Student: Which surface of the target does this minibinder cover?

Tutor: It lies across the strands and adjoining loops of a weevil (Curculionoidea) protein, leucine-rich repeat-containing protein 15-like. The surface mixes aromatic, aliphatic and charged side chains. Every structure and binding effect we discuss is a computer prediction, not a measurement.

Student: The target sequence is: MASATTVAAFFAFFSFVHVALSCQDTFFDTNVTLGGAKDIKTISGCFAPTESLIKVSFIQILDQNVTVLRKGAIYGLPNLVDIIIENSSVTDLDGGCFSNLPKLYLIKLRHNNFSTVREGVFNNLPVTELCLTNNSIESIHPKAFNDIPNLNSLILDQNRIGYWSSEWFQRSPNIAVLNFEYNWITNIPAKALQNVNGLHYNSNVKLNVSTQVYLNNNRIKYLSDGAFNGIEMFGWLFLHKNELEEISEASLGTLKKVDWVRLEHNQLKCIPKRLVDISPKVLWYIGNNPLTDECISWYENIRN

The starting binder, our first template, is: MDEEKIEKLVKKAYKLLKKDSAVIAIAQIAKHNDEEAVEELLEKIKKKERIEDIVDFMLENGFPHDAIAILYEILKED

Folding the sequences together gives this model.
Amino acid sequence: MASATTVAAFFAFFSFVHVALSCQDTFFDTNVTLGGAKDIKTISGCFAPTESLIKVSFIQILDQNVTVLRKGAIYGLPNLVDIIIENSSVTDLDGGCFSNLPKLYLIKLRHNNFSTVREGVFNNLPVTELCLTNNSIESIHPKAFNDIPNLNSLILDQNRIGYWSSEWFQRSPNIAVLNFEYNWITNIPAKALQNVNGLHYNSNVKLNVSTQVYLNNNRIKYLSDGAFNGIEMFGWLFLHKNELEEISEASLGTLKKVDWVRLEHNQLKCIPKRLVDISPKVLWYIGNNPLTDECISWYENIRN
Amino acid sequence: MDEEKIEKLVKKAYKLLKKDSAVIAIAQIAKHNDEEAVEELLEKIKKKERIEDIVDFMLENGFPHDAIAILYEILKED
Repeated sequence: MASATTVAAFFAFFSFVHVALSCQDTFFDTNVTLGGAKDIKTISGCFAPTESLIKVSFIQILDQNVTVLRKGAIYGLPNLVDIIIENSSVTDLDGGCFSNLPKLYLIKLRHNNFSTVREGVFNNLPVTELCLTNNSIESIHPKAFNDIPNLNSLILDQNRIGYWSSEWFQRSPNIAVLNFEYNWITNIPAKALQNVNGLHYNSNVKLNVSTQVYLNNNRIKYLSDGAFNGIEMFGWLFLHKNELEEISEASLGTLKKVDWVRLEHNQLKCIPKRLVDISPKVLWYIGNNPLTDECISWYENIRN
Repeated sequence: MDEEKIEKLVKKAYKLLKKDSAVIAIAQIAKHNDEEAVEELLEKIKKKERIEDIVDFMLENGFPHDAIAILYEILKED
């Protein structure tokens, strides 16, 4: 009887403590700029749905020392549209650090120091833009960008990403901008864009927008067989300033059209005729490659 | 860039392109870039420079990639 009463009291205490700790303190007298709450100049703990914070429409944190965005760092703010945390020494992002943010549109975490993008950080957010420029990102969980239905722009330039995963972007079908410029990617695997639509209706501007892929300034040596299987068209494929030695017919897969392919500054001896049919502009964007005389003669005849 | 200057620039963009989508894209660019860079962009559009040169200019000036994508779609139909 005492043992059963003691156990019940323990579970009641644990349940109460668990609910009370839905947020882990993240900010410590951090200077902020807040839309809809301009009188608030600093924050400690978390951005929680308190009376003073419920109207916050944007959060801007610049040149601070945040370190870890812990679980519940920013949660339950019904009017929050933009999160900007830049040059603030963020070293890690815990799963659930952004939660219950129904109007969230944009997250910019530029110029921080985190090396890993975990599952649970961005999933199921209504965001349209994720900008992670100039961090030390080298590891991205296969599911890190899954289930972001409104994601339109993913900006990952100036990181240390050495690979591409074809598992990325499951149930994130509306991506129009994939920017991986200035990374360390060495190859593009089969079905790399299988979860990406090549053409999207952008309701904000009432315009169909074709997908743009920036892979320039990497270390790409090859495109695997079937690299573009599962996609028929998109807008741009920037592959300039890589280490490409060839592009095979097999890598093109189901691809029918790309408006603009750039291949200058690679190690290509030639390109397949089918790639010229897919993207005729490529003939003006293959400079600074060790093209054979036969290849040059061939494409000069096609250009004129 | 302050809101008055942004409004001036978006009016110029509308006069050149006659599209609400252009206003939206230029407003996005103007919020995050120097007035001089946006004015130069509009001048390049007015002069009808090659779309690829206009895009290269936008990329070199660090314009928002989604705004670049929108303007590309608008300009490729000119």

How do they meet?

Tutor: Mostly through binder helices 4 and 5, which rest on the target's Y214, W236 and W260. Helix 2 touches the target's V205.

Student: What does the mutant D66R+I70L+Y72M do?

Tutor: It is disfavored by the calculation. In helix 5, R66 turns a like-charge clash with the target's E129 into a salt bridge, while L70 and M72 still lean on the target's V205 and W236. However, the binder's E52 loses its salt bridge to K281, and its E73 leaves L207. We can't assign blame among three edits, but a new charge pair does not guarantee a gain.

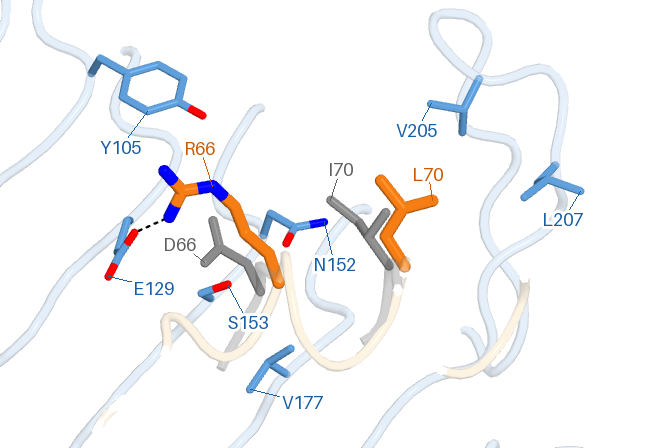
D66R and I70L near target E129 and V205, with old side chains gray, new ones orange and target residues blue. Dashes in these pictures mark polar contacts in a single prediction; only those that persist from model to model count as bonds in the text.

Student: And E52N+L59H+I74Y?

Tutor: The modelled interaction gets much weaker. In helix 4, E52 lay against the target's W260, K281 and Y285; the shorter, neutral N52 keeps only W260. H59 adds a hydrogen bond to the target's Y214, and Y74 finds no lasting partner. The lost reach at 52 may matter, as may putting a polar ring among aromatics at 59.

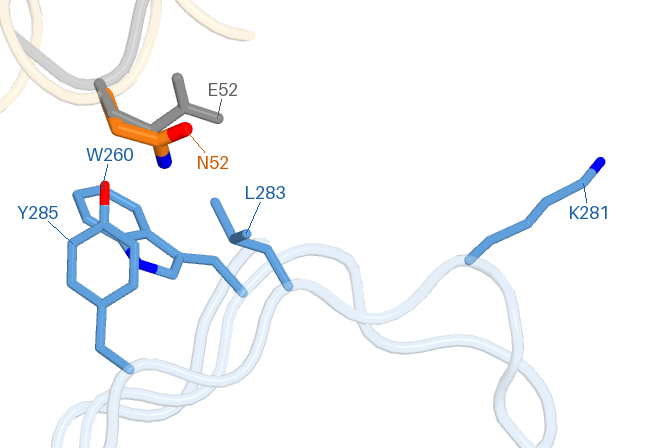
E52N beside target W260, K281, L283 and Y285.

Student: How about H65T+E73M+K76Y?

Tutor: That is predicted to be severely damaging, with no reliable placement of the binder. It removes three polar links from helix 5 to the target: H65 to N179, E73 to S210 and K76 to D259. Losing them together is probably too much.

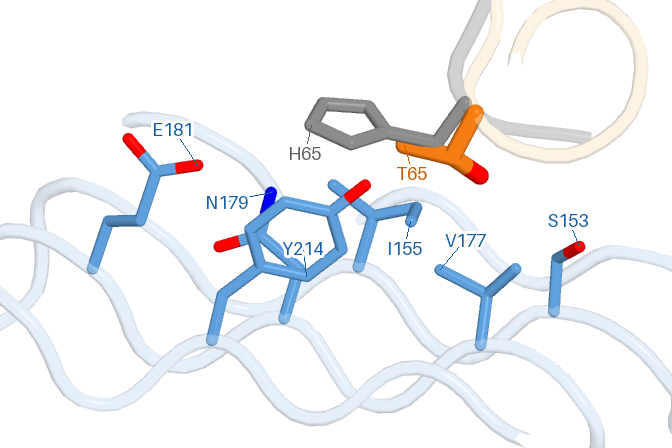
H65T laid onto the earlier design's pose, near target I155, V177, N179 and Y214.

Student: What about H65K alone?

Tutor: It is predicted to be advantageous, and becomes the template. Histidine sat against the target's I155, V177 and Y214 and hydrogen-bonded to N179. Lysine gives up I155 and that bond, but runs along V177, N179 and Y214 to form a salt bridge with E181. A flexible chain with a positive tip seems to suit this greasy patch with an acidic edge. The binder's Y72 also gains a hydrogen bond to the target's D259.

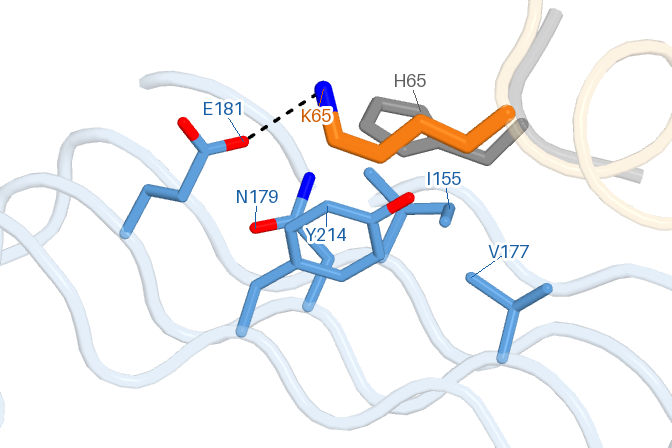
H65K among target V177, N179, E181 and Y214.

Student: How does K76R fare on that template?

Tutor: It is expected to be a weaker binder. Arginine preserves the salt bridge with the target's D259 but not lysine's close packing against it, which suggests that shape matters alongside charge.

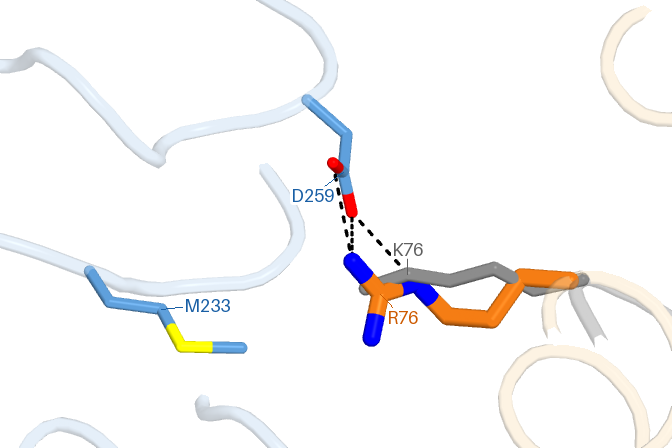
K76R near target M233 and D259.

Student: And K76N?

Tutor: The calculation strongly disfavors it. Short, neutral asparagine makes no stable contact with the target, and the binder shifts: its I68 leaves W236 and its Y72 leaves D259. The lysine's salt bridge appears to hold this part of helix 5 in position.

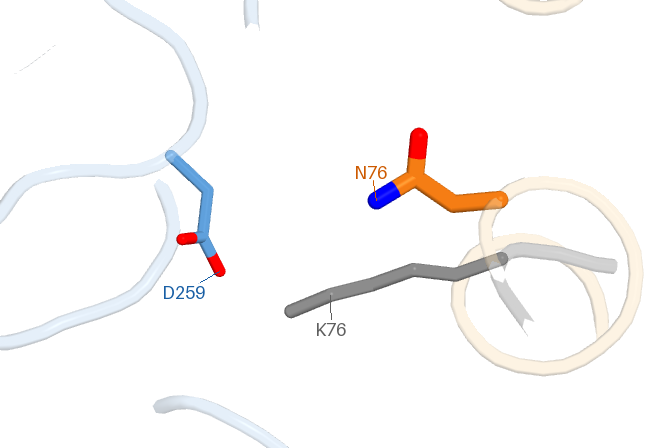
K76N near target D259.

Student: What happens with A69N+E73R+I74E?

Tutor: The modelled interaction weakens sharply. N69 adds hydrogen bonds to the target's Q212 and backbone, and E74 settles against L207. R73 still bonds to the target's S210, but loses its backbone and the contact with V209, reaching the backbone of N208 instead. Reversing the charge at 73 may be costly, though the contacts don't clearly explain such a large drop.

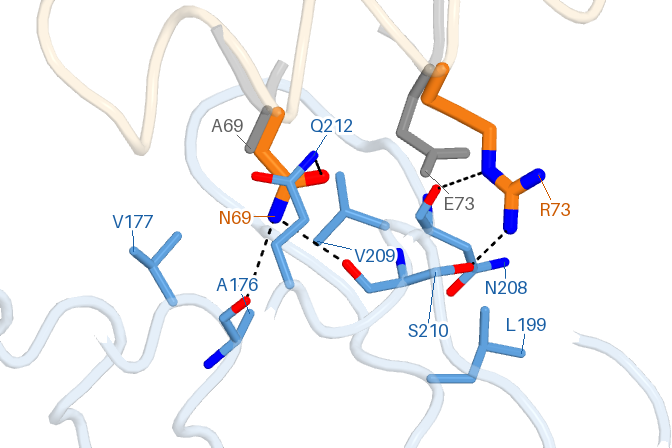
E73R and A69N near target A176, N208, V209, S210 and Q212.

Student: What about S21M+Y72F+E73Y?

Tutor: This is expected to be a far weaker binder, and it finds no trustworthy pose. F72 lacks the hydroxyl that bonded to the target's D259, Y73 replaces the carboxylate that held S210, and M21 adds bulk where serine met V205. Any of these could contribute.

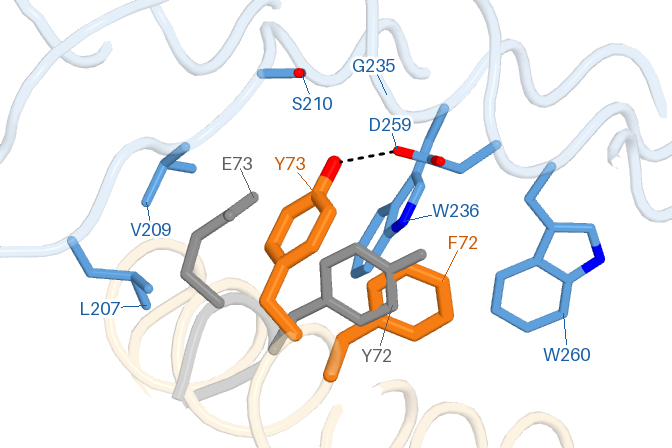
E73Y and Y72F near target V209, S210, W236 and D259.

Student: And E52I+K65H+E73P?

Tutor: It is heavily disfavored by the calculation. I52 stays on the target's W260, and H65 recovers its original contacts at the cost of the E181 salt bridge. P73 loses the hydrogen bonds to the target's S210 and only grazes L207 and N208. Proline also tends to disrupt helices, so the harm probably goes beyond undoing H65K.

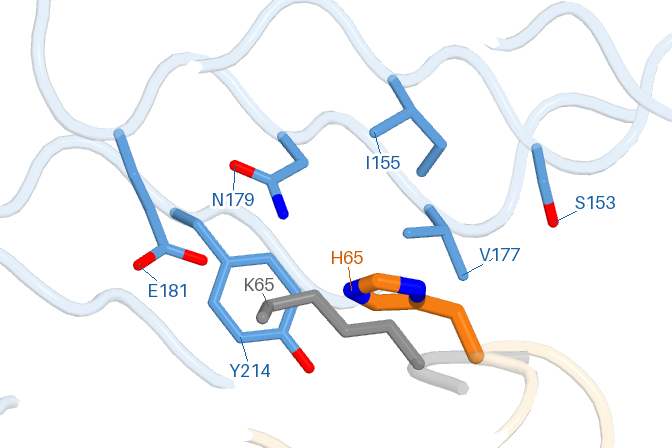
K65H among target I155, V177, N179, E181 and Y214.

Student: What does K65E do by itself?

Tutor: It is predicted to be very damaging, leaving no dependable binding arrangement. In the template's pose, a negative charge would now face the target's E181, so attraction presumably turns into repulsion.

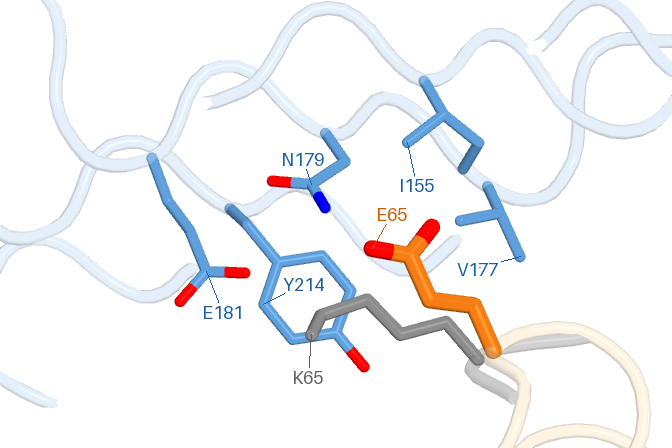
K65E laid onto the earlier design's pose, near target N179, E181 and Y214.

Student: How does H32Y+A69Y+E73Y turn out?

Tutor: The modelled interaction gets far weaker, again without a credible pose. H32 had no regular partner, A69 only brushed the target's V177, V209 and Q212, and E73 gripped S210. Two large rings at 69 and 73 might crowd that stretch while removing the grip, but neither edit is seen alone.

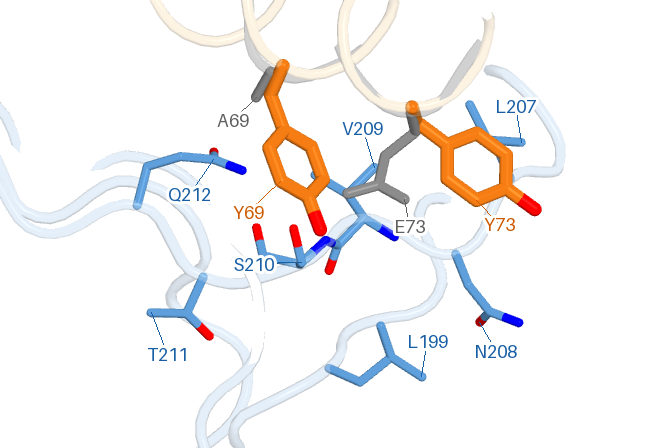
E73Y and A69Y laid onto the earlier design's pose, near target L207, V209, S210 and Q212.

Student: What about L59V?

Tutor: The calculation disfavors it. The template's leucine nestles against the target's Y214 and F238, whereas valine hardly reaches Y214 and loses F238. The binder's K65 also comes off N179. Valine is hydrophobic, but apparently too short.

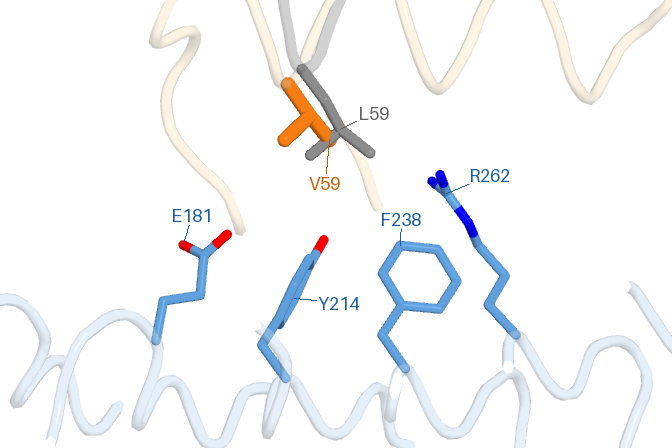
L59V near target E181, Y214 and F238.

Student: And L59E?

Tutor: That is expected to be a much weaker binder. Glutamate hydrogen-bonds to the target's Y214, but loses F238 and brings a negative charge close to E181. The site seems to prefer a nonpolar side chain with leucine's reach.

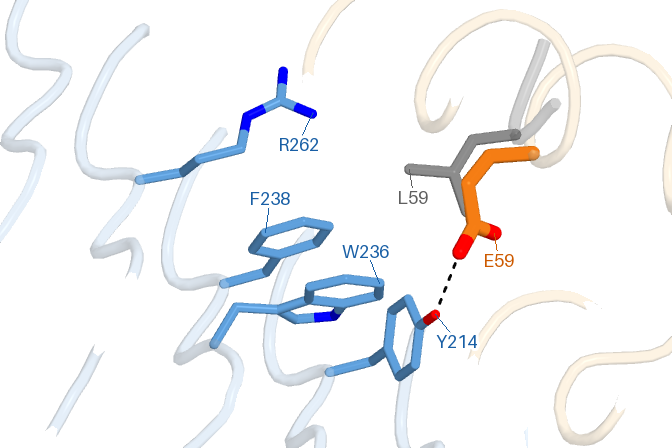
L59E near target Y214, W236, F238 and R262.

Student: What comes of K65R+I70S+I74A?

Tutor: It is predicted to be highly damaging. R65 keeps the salt bridge with the target's E181 but drops V177 and N179. The smaller S70 and A74 remain near the target's V205 and L207 with less nonpolar surface to offer, and the binder's E73 slips off L207. Looser packing is a plausible cause, though we can't pin it on arginine.

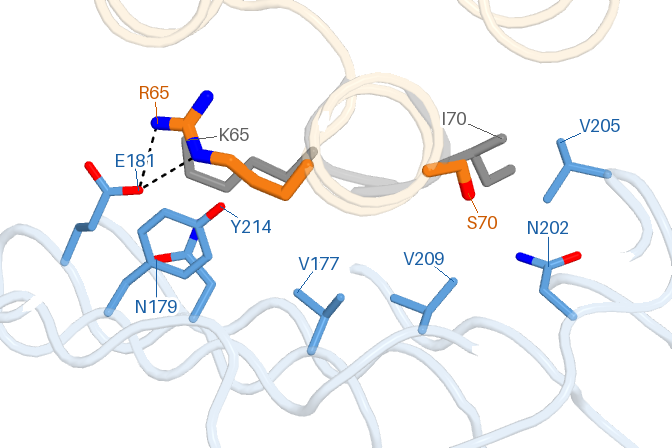
K65R and I70S near target V177, N179, E181, V205 and Y214.

Student: And H32E+E52M+D66S?

Tutor: The modelled interaction gets stronger, so this becomes the template. In helix 2, E32 forms salt bridges with the target's K108 and R110, where histidine was idle, and the binder's Q28 gains a hydrogen bond to Y105. M52 keeps the contacts with the target's W260 and L283 using a nonpolar side chain. S66 swaps the like-charge clash with the target's E129 for a hydrogen bond. The binder's D56 loses its salt bridge to R262, yet the combination comes out ahead. All three edits make chemical sense, and none can be credited separately.

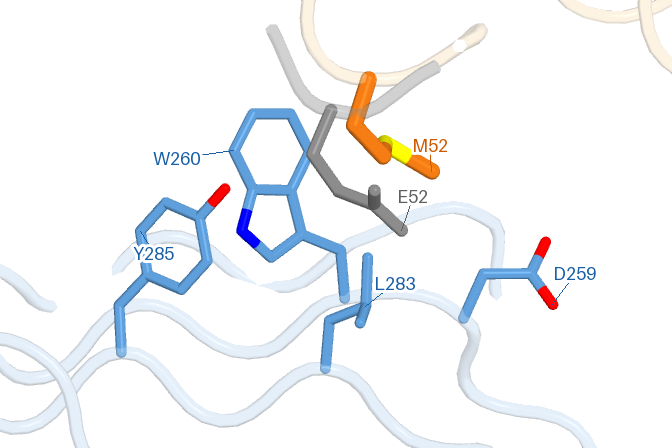
E52M near target W260, L283 and Y285.

Student: Which design ranks highest overall?

Tutor: That one, carrying H32E+E52M+H65K+D66S. It is expected to be a far stronger binder than the start, and its interface is predicted with confidence. Its sequence is: MDEEKIEKLVKKAYKLLKKDSAVIAIAQIAKENDEEAVEELLEKIKKKERIMDIVDFMLENGFPKSAIAILYEILKED

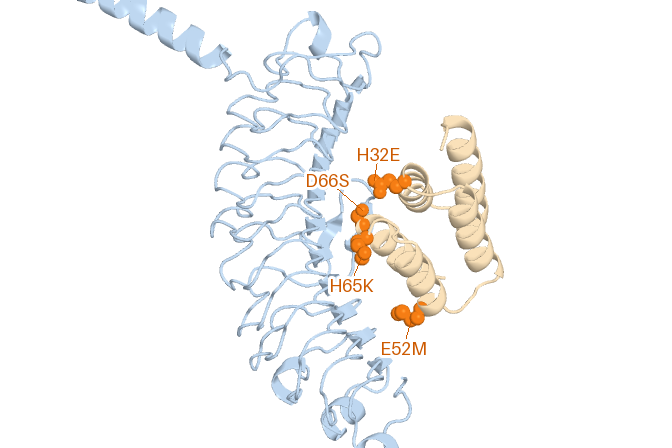
The whole final complex, with the target pale blue, the binder pale orange and side chains that differ from the start as orange spheres.

Student: So what does this target want from a binder?

Tutor: The predictions favor a nonpolar center with well-matched polar groups around it. The binder's M52, V55, L59, I68 and Y72 cover the target's W260, W236, Y214 and F238, while its I24 and I70 rest on V205. Single edits give the clearest guidance: leucine at 59, lysine at 65 facing the target's E181, and lysine at 76 facing D259.

Combined edits give softer support for an acid at 32 facing the target's K108 and R110, and a small neutral hydrogen-bonding group at 66 facing E129. They also favor keeping E73 on the target's S210, since every mutant that replaces it fares much worse, though always alongside other edits.

The calculation argues against acids at 59 or 65, shorter side chains at 59 or 76, and treating arginine as interchangeable with lysine at 76. An added hydrogen bond or salt bridge does not by itself ensure a better predicted binder.